The binder covers a largely hydrophobic patch of β-sheet, with its neighbouring loops and the glycine-rich C-terminal tail, on the molybdopterin converting factor small subunit from Bacillota. Every structure and every effect on binding described here comes from computation, not measurement.

Target sequence: MIEVRLFATFREGREKVQFLDPKTYKNAYEVLDYLQIPYEDVAIYLINGRHAKLDDYIKEGDILAIFPPVGGG

Starting minibinder, 90 residues: DPSMADLLRLILAQLEPQARRSPKARRIYELLQLVLKKVEKKEEEGGGGLSEEEIEEVKRRFRKEIEKMDDPEARKRAEDAMEMVLYIVR

In silico complex, binder last:
Amino acid sequence: MIEVRLFATFREGREKVQFLDPKTYKNAYEVLDYLQIPYEDVAIYLINGRHAKLDDYIKEGDILAIFPPVGGG
Amino acid sequence: DPSMADLLRLILAQLEPQARRSPKARRIYELLQLVLKKVEKKEEEGGGGLSEEEIEEVKRRFRKEIEKMDDPEARKRAEDAMEMVLYIVR
């Protein structure tokens, strides 16, 4: 399982933390599709506390943090 | 690859328009600038993020300034920024 942590406006209508199967969701694009979050709405994306690209592969035990723009974005 | 400081600079840039328009939003912005300076020093020393004690102090200072804000949207924006900053600098 992977842990997906959502911040700020991404939590509206969603659980703050999601647990997903990395065999089903290969990268952040697939996670965002599942969550119905537009790719352009992601300002900062971290895997295990480090900046990552949306197409970087996700592996078992990863912790993802997905941040929208602050300041009214 | 962006560093912790680079990520904080992105957050600062997003908050800047509100800081120009509101003294209370400017106080939040200035507090984040102080956090950025601390992170920059730690990165120069080859260190990681902020210690647990430093995180609690930053949290305390953010909450103090947020309590002074009257606009609910401005308060929400500041609270969101605080939470994101504290996650990044751990």
């Amino acid at each position: 399982m992977i842990e997906v942590r959502l911040f700020a406006t991404f939590r509206e209508g969603r659980e703050k933390v999601q647990f997903l199967d990395p065999k089903t969701y290969k990268n952040a694009y697939e996670v965002l599709d599942y969550l119905q979050i537009p790719y352009e709405d992601v300002a900062i994306y971290l895997i295990n506390g480090r900046h990552a690209k949306l197409d970087d592969y996700i592996k078992e035990g990863d912790i993802l943090a997905i941040f929208p723009p602050v300041g009214g974005g | 690859d962006p560093s912790m400081a680079d990520l904080l600079r992105l957050i600062l840039a997003q908050l800047e328009p509100q800081a120009r328009r509101s003294p209370k939003a400017r106080r939040i912005y200035e507090l984040l600038q102080l956090v950025l300076k601390k992170v920059e020093k730690k990165e120069e020393e080859g260190g990681g993020g902020l210690s647990e004690e430093e995180i609690e102090e930053v949290k305390r200072r953010f909450r103090k300034e947020i309590e002074k804000m009257d606009d609910p949207e401005a308060r929400k924006r500041a609270e969101d920024a605080m939470e994101m900053v504290l996650y990044i600098v751990r």

The binder presents two helices. Helix 1 lays L7 and I11 against target I44, with Q14 and L15 near target V70 at the base of the tail. Helix 4 sets E83, M84, Y87 and I88 over the target's aromatic pair, F7 and F67. Each mutant is made from the best design so far, the parent, and compared with it.

E83F+M84V makes predicted binding much weaker. In the parent, binder E83 lies against target F7 and forms a salt bridge with target R11, while binder M84 reaches target F7, F67 and V70. The mutant cannot be placed reliably on the target. Phenylalanine removes the charge and valine shortens the reach, so either could be responsible.

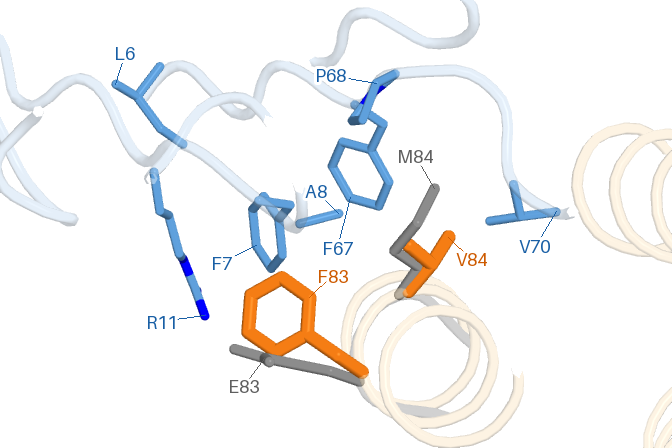
E83F+M84V laid onto the parent's pose, with old side chains in gray, new ones in orange and target residues, including F7, R11, F67 and V70, in blue. Each close-up shows one of several predicted models, with close polar atoms joined by dashes; a bond that most other predictions lack is treated as absent in the text.

Incorporating L15V+E83K is expected to reduce affinity sharply. Again no dependable pose emerges. Lysine puts a positive charge where the binder faced target R11, which plausibly turns attraction into repulsion, but valine also trims the leucine that rested on target V70.

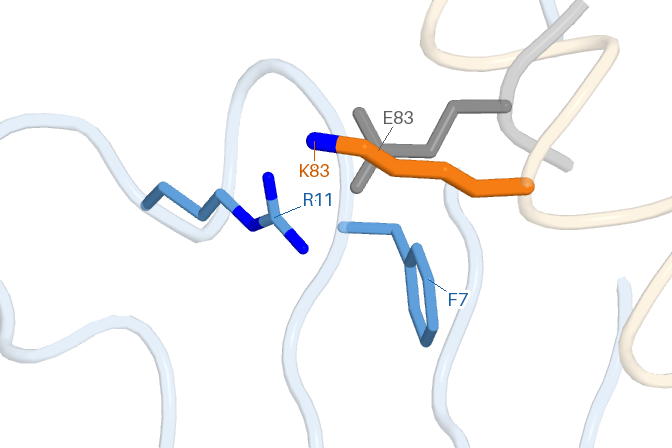
Binder E83K beside target F7 and R11.

The likely effect of L10I+Q18E is that modelled binding gets stronger. Binder L10 has no consistent partner, whereas I10 settles against target I44, perhaps because its branch lies closer to the helix backbone. Binder position 18 only trades a glancing contact with target G71 for one with G72. The new packing is the more obvious explanation, though neither substitution is tested alone. This mutant becomes the parent.

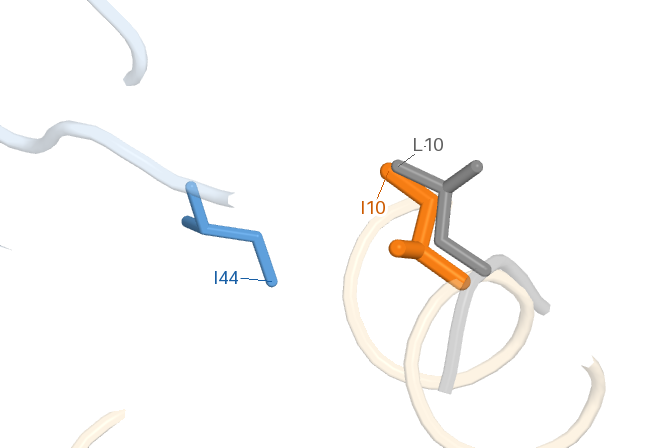
Binder L10I beside target I44.

Next comes R21Y+R77Q, which diminishes predicted binding. The parent's R21 grazes target G72, and its R77 lies along G71 and G72. Tyrosine finds no lasting contact, and glutamine keeps only G71. Long, positive side chains may suit a tail that ends in a carboxylate, and both arginines stay.

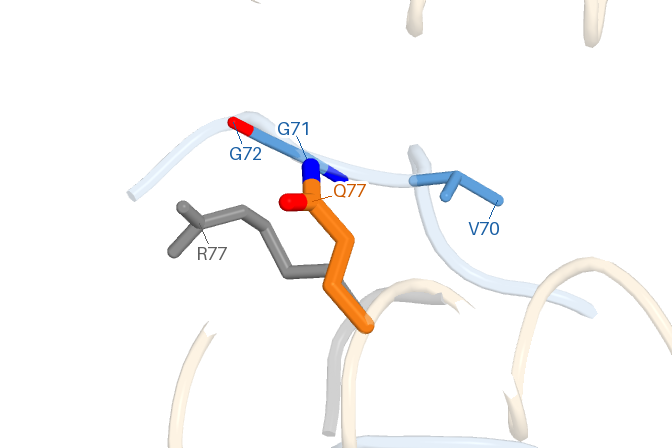
Binder R77Q with target V70, G71 and G72.

Were the binder to take on I10L+M84V, the computed result would be a large loss of binding. The complex no longer has a well-defined arrangement. I10L undoes the recent packing on target I44, but the starting design docks with leucine there. Suspicion therefore falls more on M84V, since a short, β-branched valine is unlikely to span target F7, F67 and V70 as methionine does.

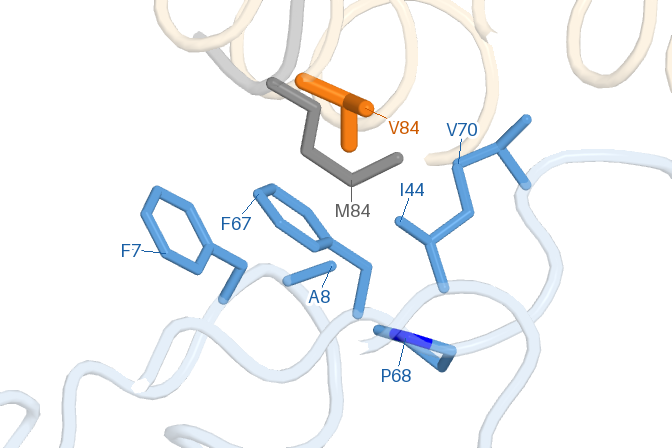
Binder M84V with target residues including F7, F67 and V70.

Per the model, R77Q+D80Y probably impairs recognition of the target severely. Binder Q77 merely brushes target V70, G71 and G72, where arginine packed against the two glycines. Binder Y80 still sits on target A8, as aspartate did. The drop is larger than with the earlier R77Q pairing, hinting that a bulky ring or the loss of charge suits position 80 poorly.

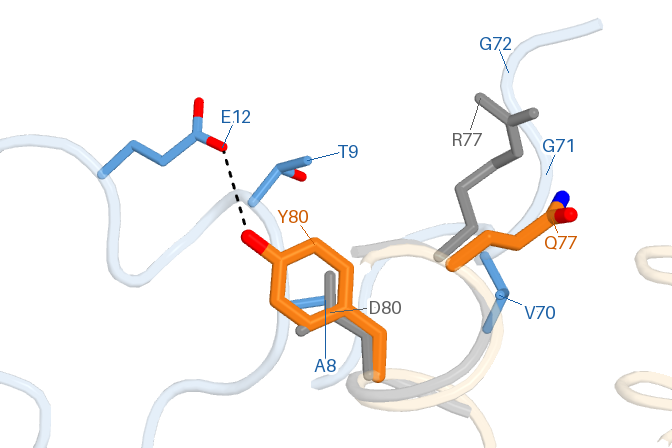
Binder R77Q+D80Y with target A8, T9, E12 and V70 to G72.

E18A makes computed binding weaker. The binder's glutamate only skims target G72, and alanine has no steady contact at all. This single substitution shows that E18 contributes, although so faint a contact hardly explains why.

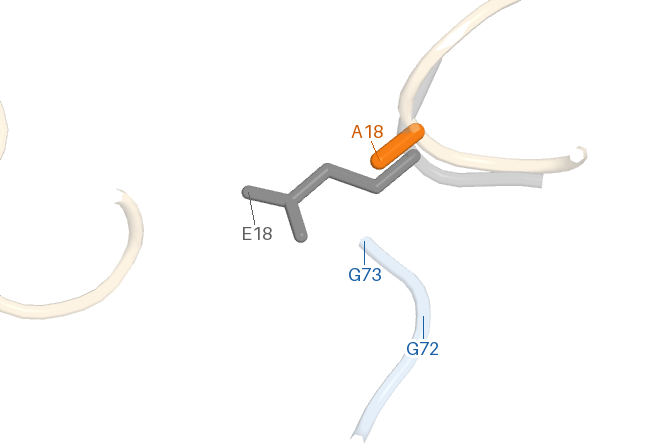
Binder E18A near target G72 and G73.

Incorporating I11V+D80Q is predicted to reduce affinity greatly. In the parent, I11 packs against target I44 and D80 against target A8, but the mutant has no trustworthy placement. Valine takes a carbon out of the hydrophobic contact, while glutamine lengthens and neutralises position 80. Their effects cannot be separated.

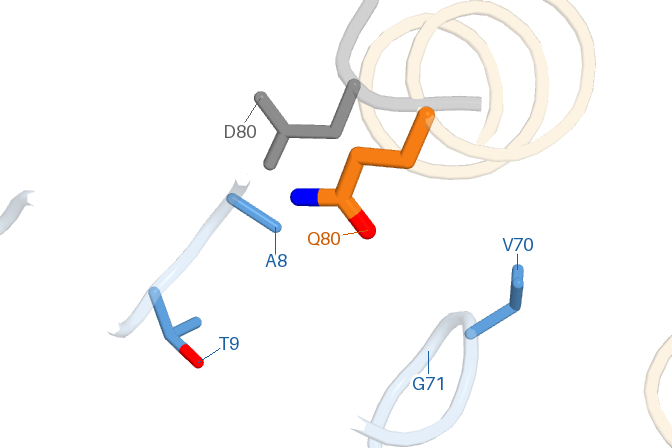
Binder D80Q with target A8, T9, V70 and G71.

The likely effect of K76E+E83F is that predicted binding gets far weaker. The pose again becomes uncertain. Binder K76 has no regular contact with the target, so losing the salt bridge from binder E83 to target R11 is the simpler explanation, although the charge reversal at 76 could act indirectly.

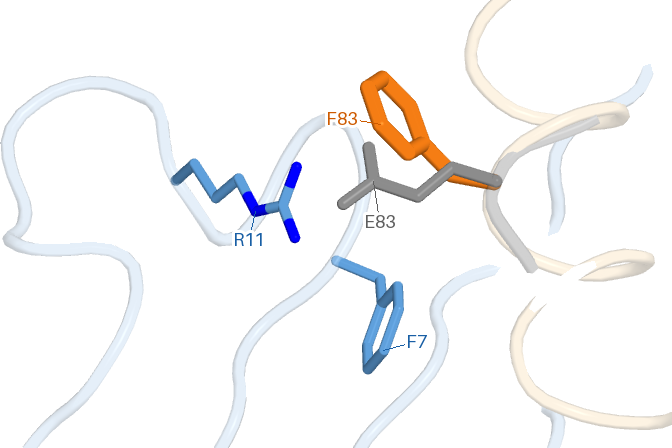
Binder E83F laid onto the parent's pose, beside target F7 and R11.

Here the substitution is P2L, and modelled binding is greatly enhanced by it. Both proline and leucine, in the binder's N-terminal loop, lie against target H51, so the contacts alone do not account for the size of the gain. Leucine may cover the imidazole ring better, and it frees a backbone that proline constrains. P2L is carried forward.

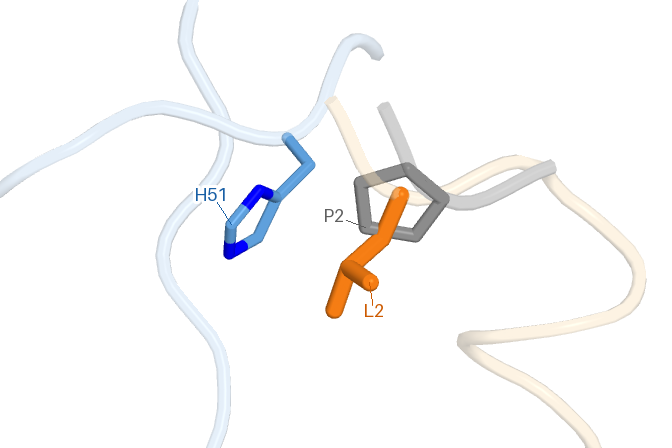
Binder P2L beside target H51.

Were the binder to take on Q14F, the expected result would be a loss of binding. Binder Q14 rests on target P69 and V70 and hydrogen-bonds to the V70 backbone. Phenylalanine keeps both packing partners and adds target A43, but cannot make that bond. Extra hydrophobic contact apparently does not make up for replacing an amide with a bulky ring beside the tail's polar backbone.

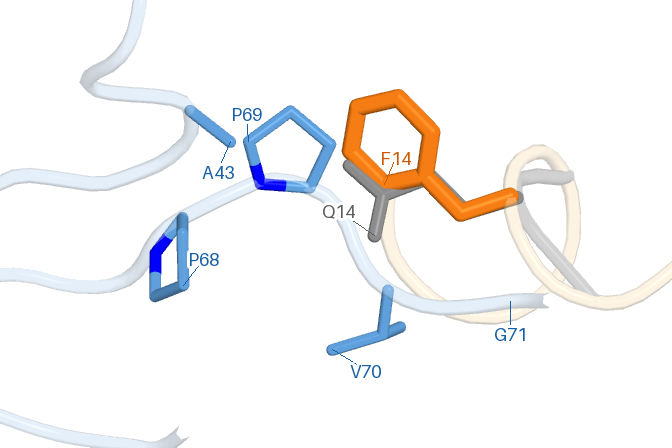
Binder Q14F with target A43 and P68 to G71.

Per the model, D1S+A81I probably enhances recognition of the target. Binder A81 makes no stable contact, but isoleucine reaches target V70, and binder M84 gains a contact with target A8. At the binder's N-terminus, aspartate grazes target H51 and K53, and serine only H51. Filling the space beside V70 is a plausible source of the gain, though the serine may contribute. Both substitutions enter the parent.

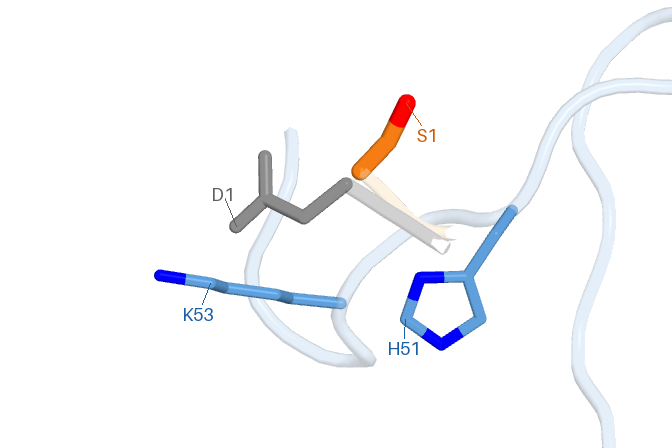
Binder D1S near target H51 and K53.

I10V+Y87A makes predicted binding much weaker. Binder Y87 spreads across the target's sheet, touching R5, F7, L46, A65 and F67, of which alanine retains only F7 and F67. Binder V10, meanwhile, scarcely reaches target I44. Both helices give up packing, and the tyrosine's broad footprint is probably the greater loss.

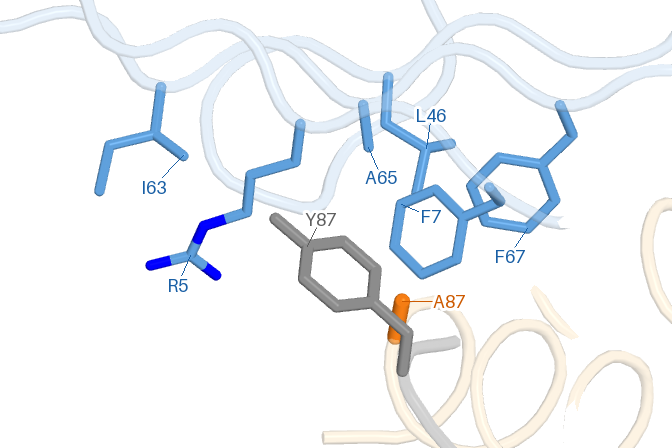
Binder Y87A over target R5, F7, L46, I63, A65 and F67.

Incorporating Q14N+R75K is expected to leave affinity about the same. Binder N14 still lies on target P69 and V70 but drops the hydrogen bond to the V70 backbone, and neither residue at binder position 75 engages the target. That bond thus looks dispensable, suggesting that the trouble with Q14F is more its bulk or apolar character. The parent is unchanged.

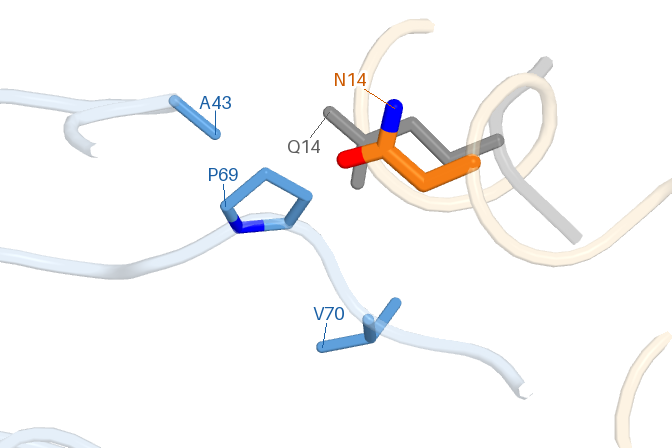
Binder Q14N with target A43, P69 and V70.

The likely effect of Q14N+L15Y is that computed binding gets stronger. Binder N14 now packs only against target P69. Binder L15 is by this point barely in contact with target V70, whereas Y15 forms a backbone-to-backbone hydrogen bond with it. Binder R77 also gains V70, while binder M84 loses target A8. Since Q14N changes little in the previous pairing, tyrosine is the likelier cause. Its side chain does not make the new bond, so it presumably shifts how the tail lies against the helix. This mutant is the new parent.

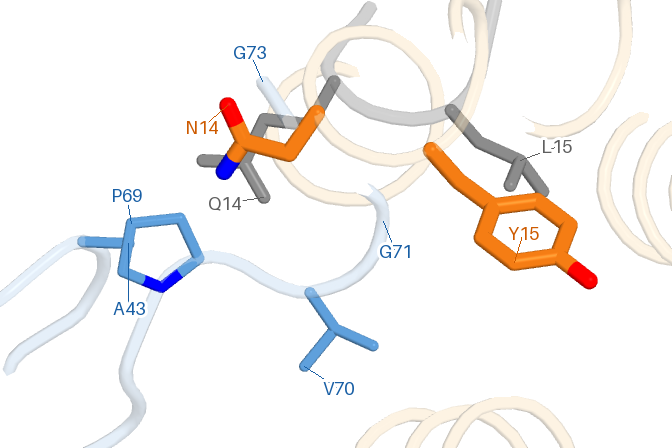
Binder Q14N+L15Y with target A43, P69, V70, G71 and G73.

With Y15A+P17I, predicted binding to the target is greatly diminished. Binder A15 loses the backbone bond and only grazes target V70, and I17 skims target G72 where proline skimmed G71 and G72. Binder N14 regains V70, but R77 leaves it, and a backbone hydrogen bond that the parent's L2 makes to target H51 disappears. Such scattered changes suggest that the binder shifts as a whole, whether from removing the ring or from replacing a proline that shapes helix 1.

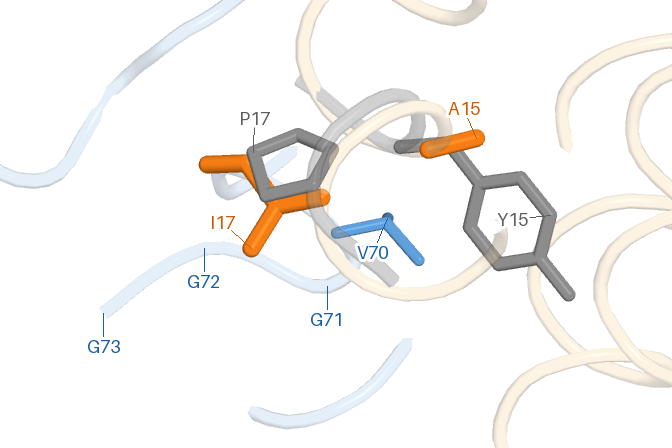
Binder Y15A+P17I along target V70 to G73.

Were the binder to take on L2Q+I11K, the modelled result would be a severe loss of binding. The parent's L2 holds target H51 and its I11 lies on target I44, while the mutant finds no convincing pose. Burying a lysine against isoleucine should be costly, and glutamine may also be a poorer cover for the histidine.

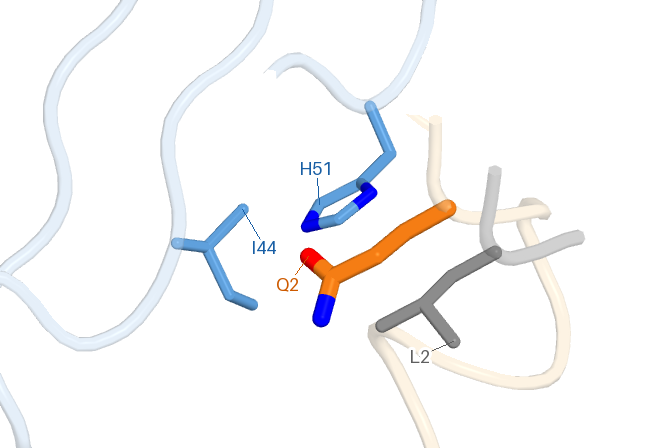
Binder L2Q laid onto the parent's pose, with target I44 and H51.

Per the model, Y15L+E83D probably impairs recognition of the target badly. Leucine at binder position 15 loses the backbone bond to target V70. Binder R77 again leaves V70 and binder L2 loses its bond to target H51, although M84 recovers target A8. Binder D83 keeps both the contact with target F7 and the salt bridge to R11. The visible losses echo the previous removal of Y15, but a cost from the shorter acid cannot be excluded.

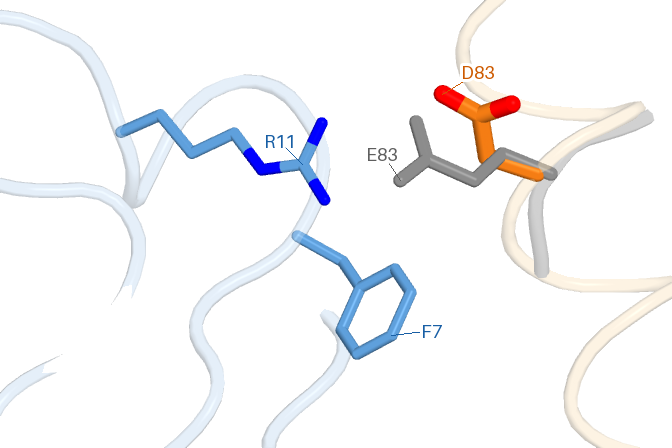
Binder E83D beside target F7 and R11.

The best design overall carries D1S+P2L+L10I+Q14N+L15Y+Q18E+A81I. It is predicted to bind far better than the starting design, with a confidently modelled interface.

Final sequence: SLSMADLLRIILANYEPEARRSPKARRIYELLQLVLKKVEKKEEEGGGGLSEEEIEEVKRRFRKEIEKMDDPEARKRAEDIMEMVLYIVR

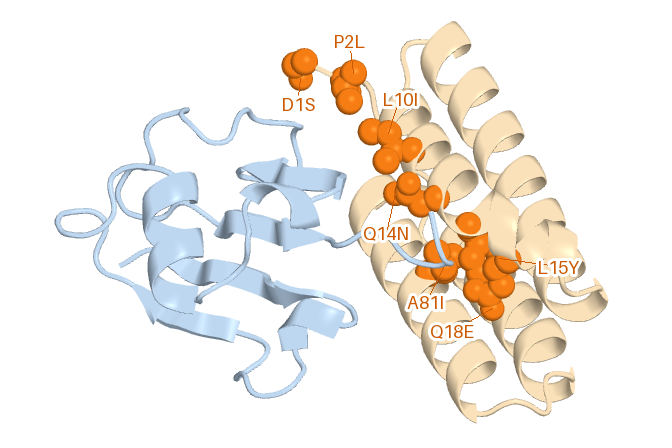
The whole final complex, with the target in pale blue, the binder in pale orange and the side chains that differ from the start as orange spheres.

The predictions favor a binder that covers the target's sheet with ample hydrophobic side chains. On helix 4, that means a long, flexible M84 across target F7, F67 and V70, a broad aromatic Y87 on the sheet, I88 on target F67 and I81 against target V70, with E83 at the edge to pair with target R11. On helix 1, L7, I10 and I11 cluster around target I44. In the N-terminal loop, leucine at position 2 against target H51 gives the clearest gain from a single substitution.

Along the target's tail, the predictions favor an amide at binder position 14, tyrosine at 15, glutamate at 18 and arginine at 77, with the backbones of Y15 and E18 bonding to those of target V70 and G71. They disfavor phenylalanine at 14 and alanine at 18. On the less direct evidence of paired substitutions, they also argue against shrinking binder positions 10, 11, 15, 84 or 87, putting a charge against target I44, enlarging D80, or replacing the glutamate that faces target R11.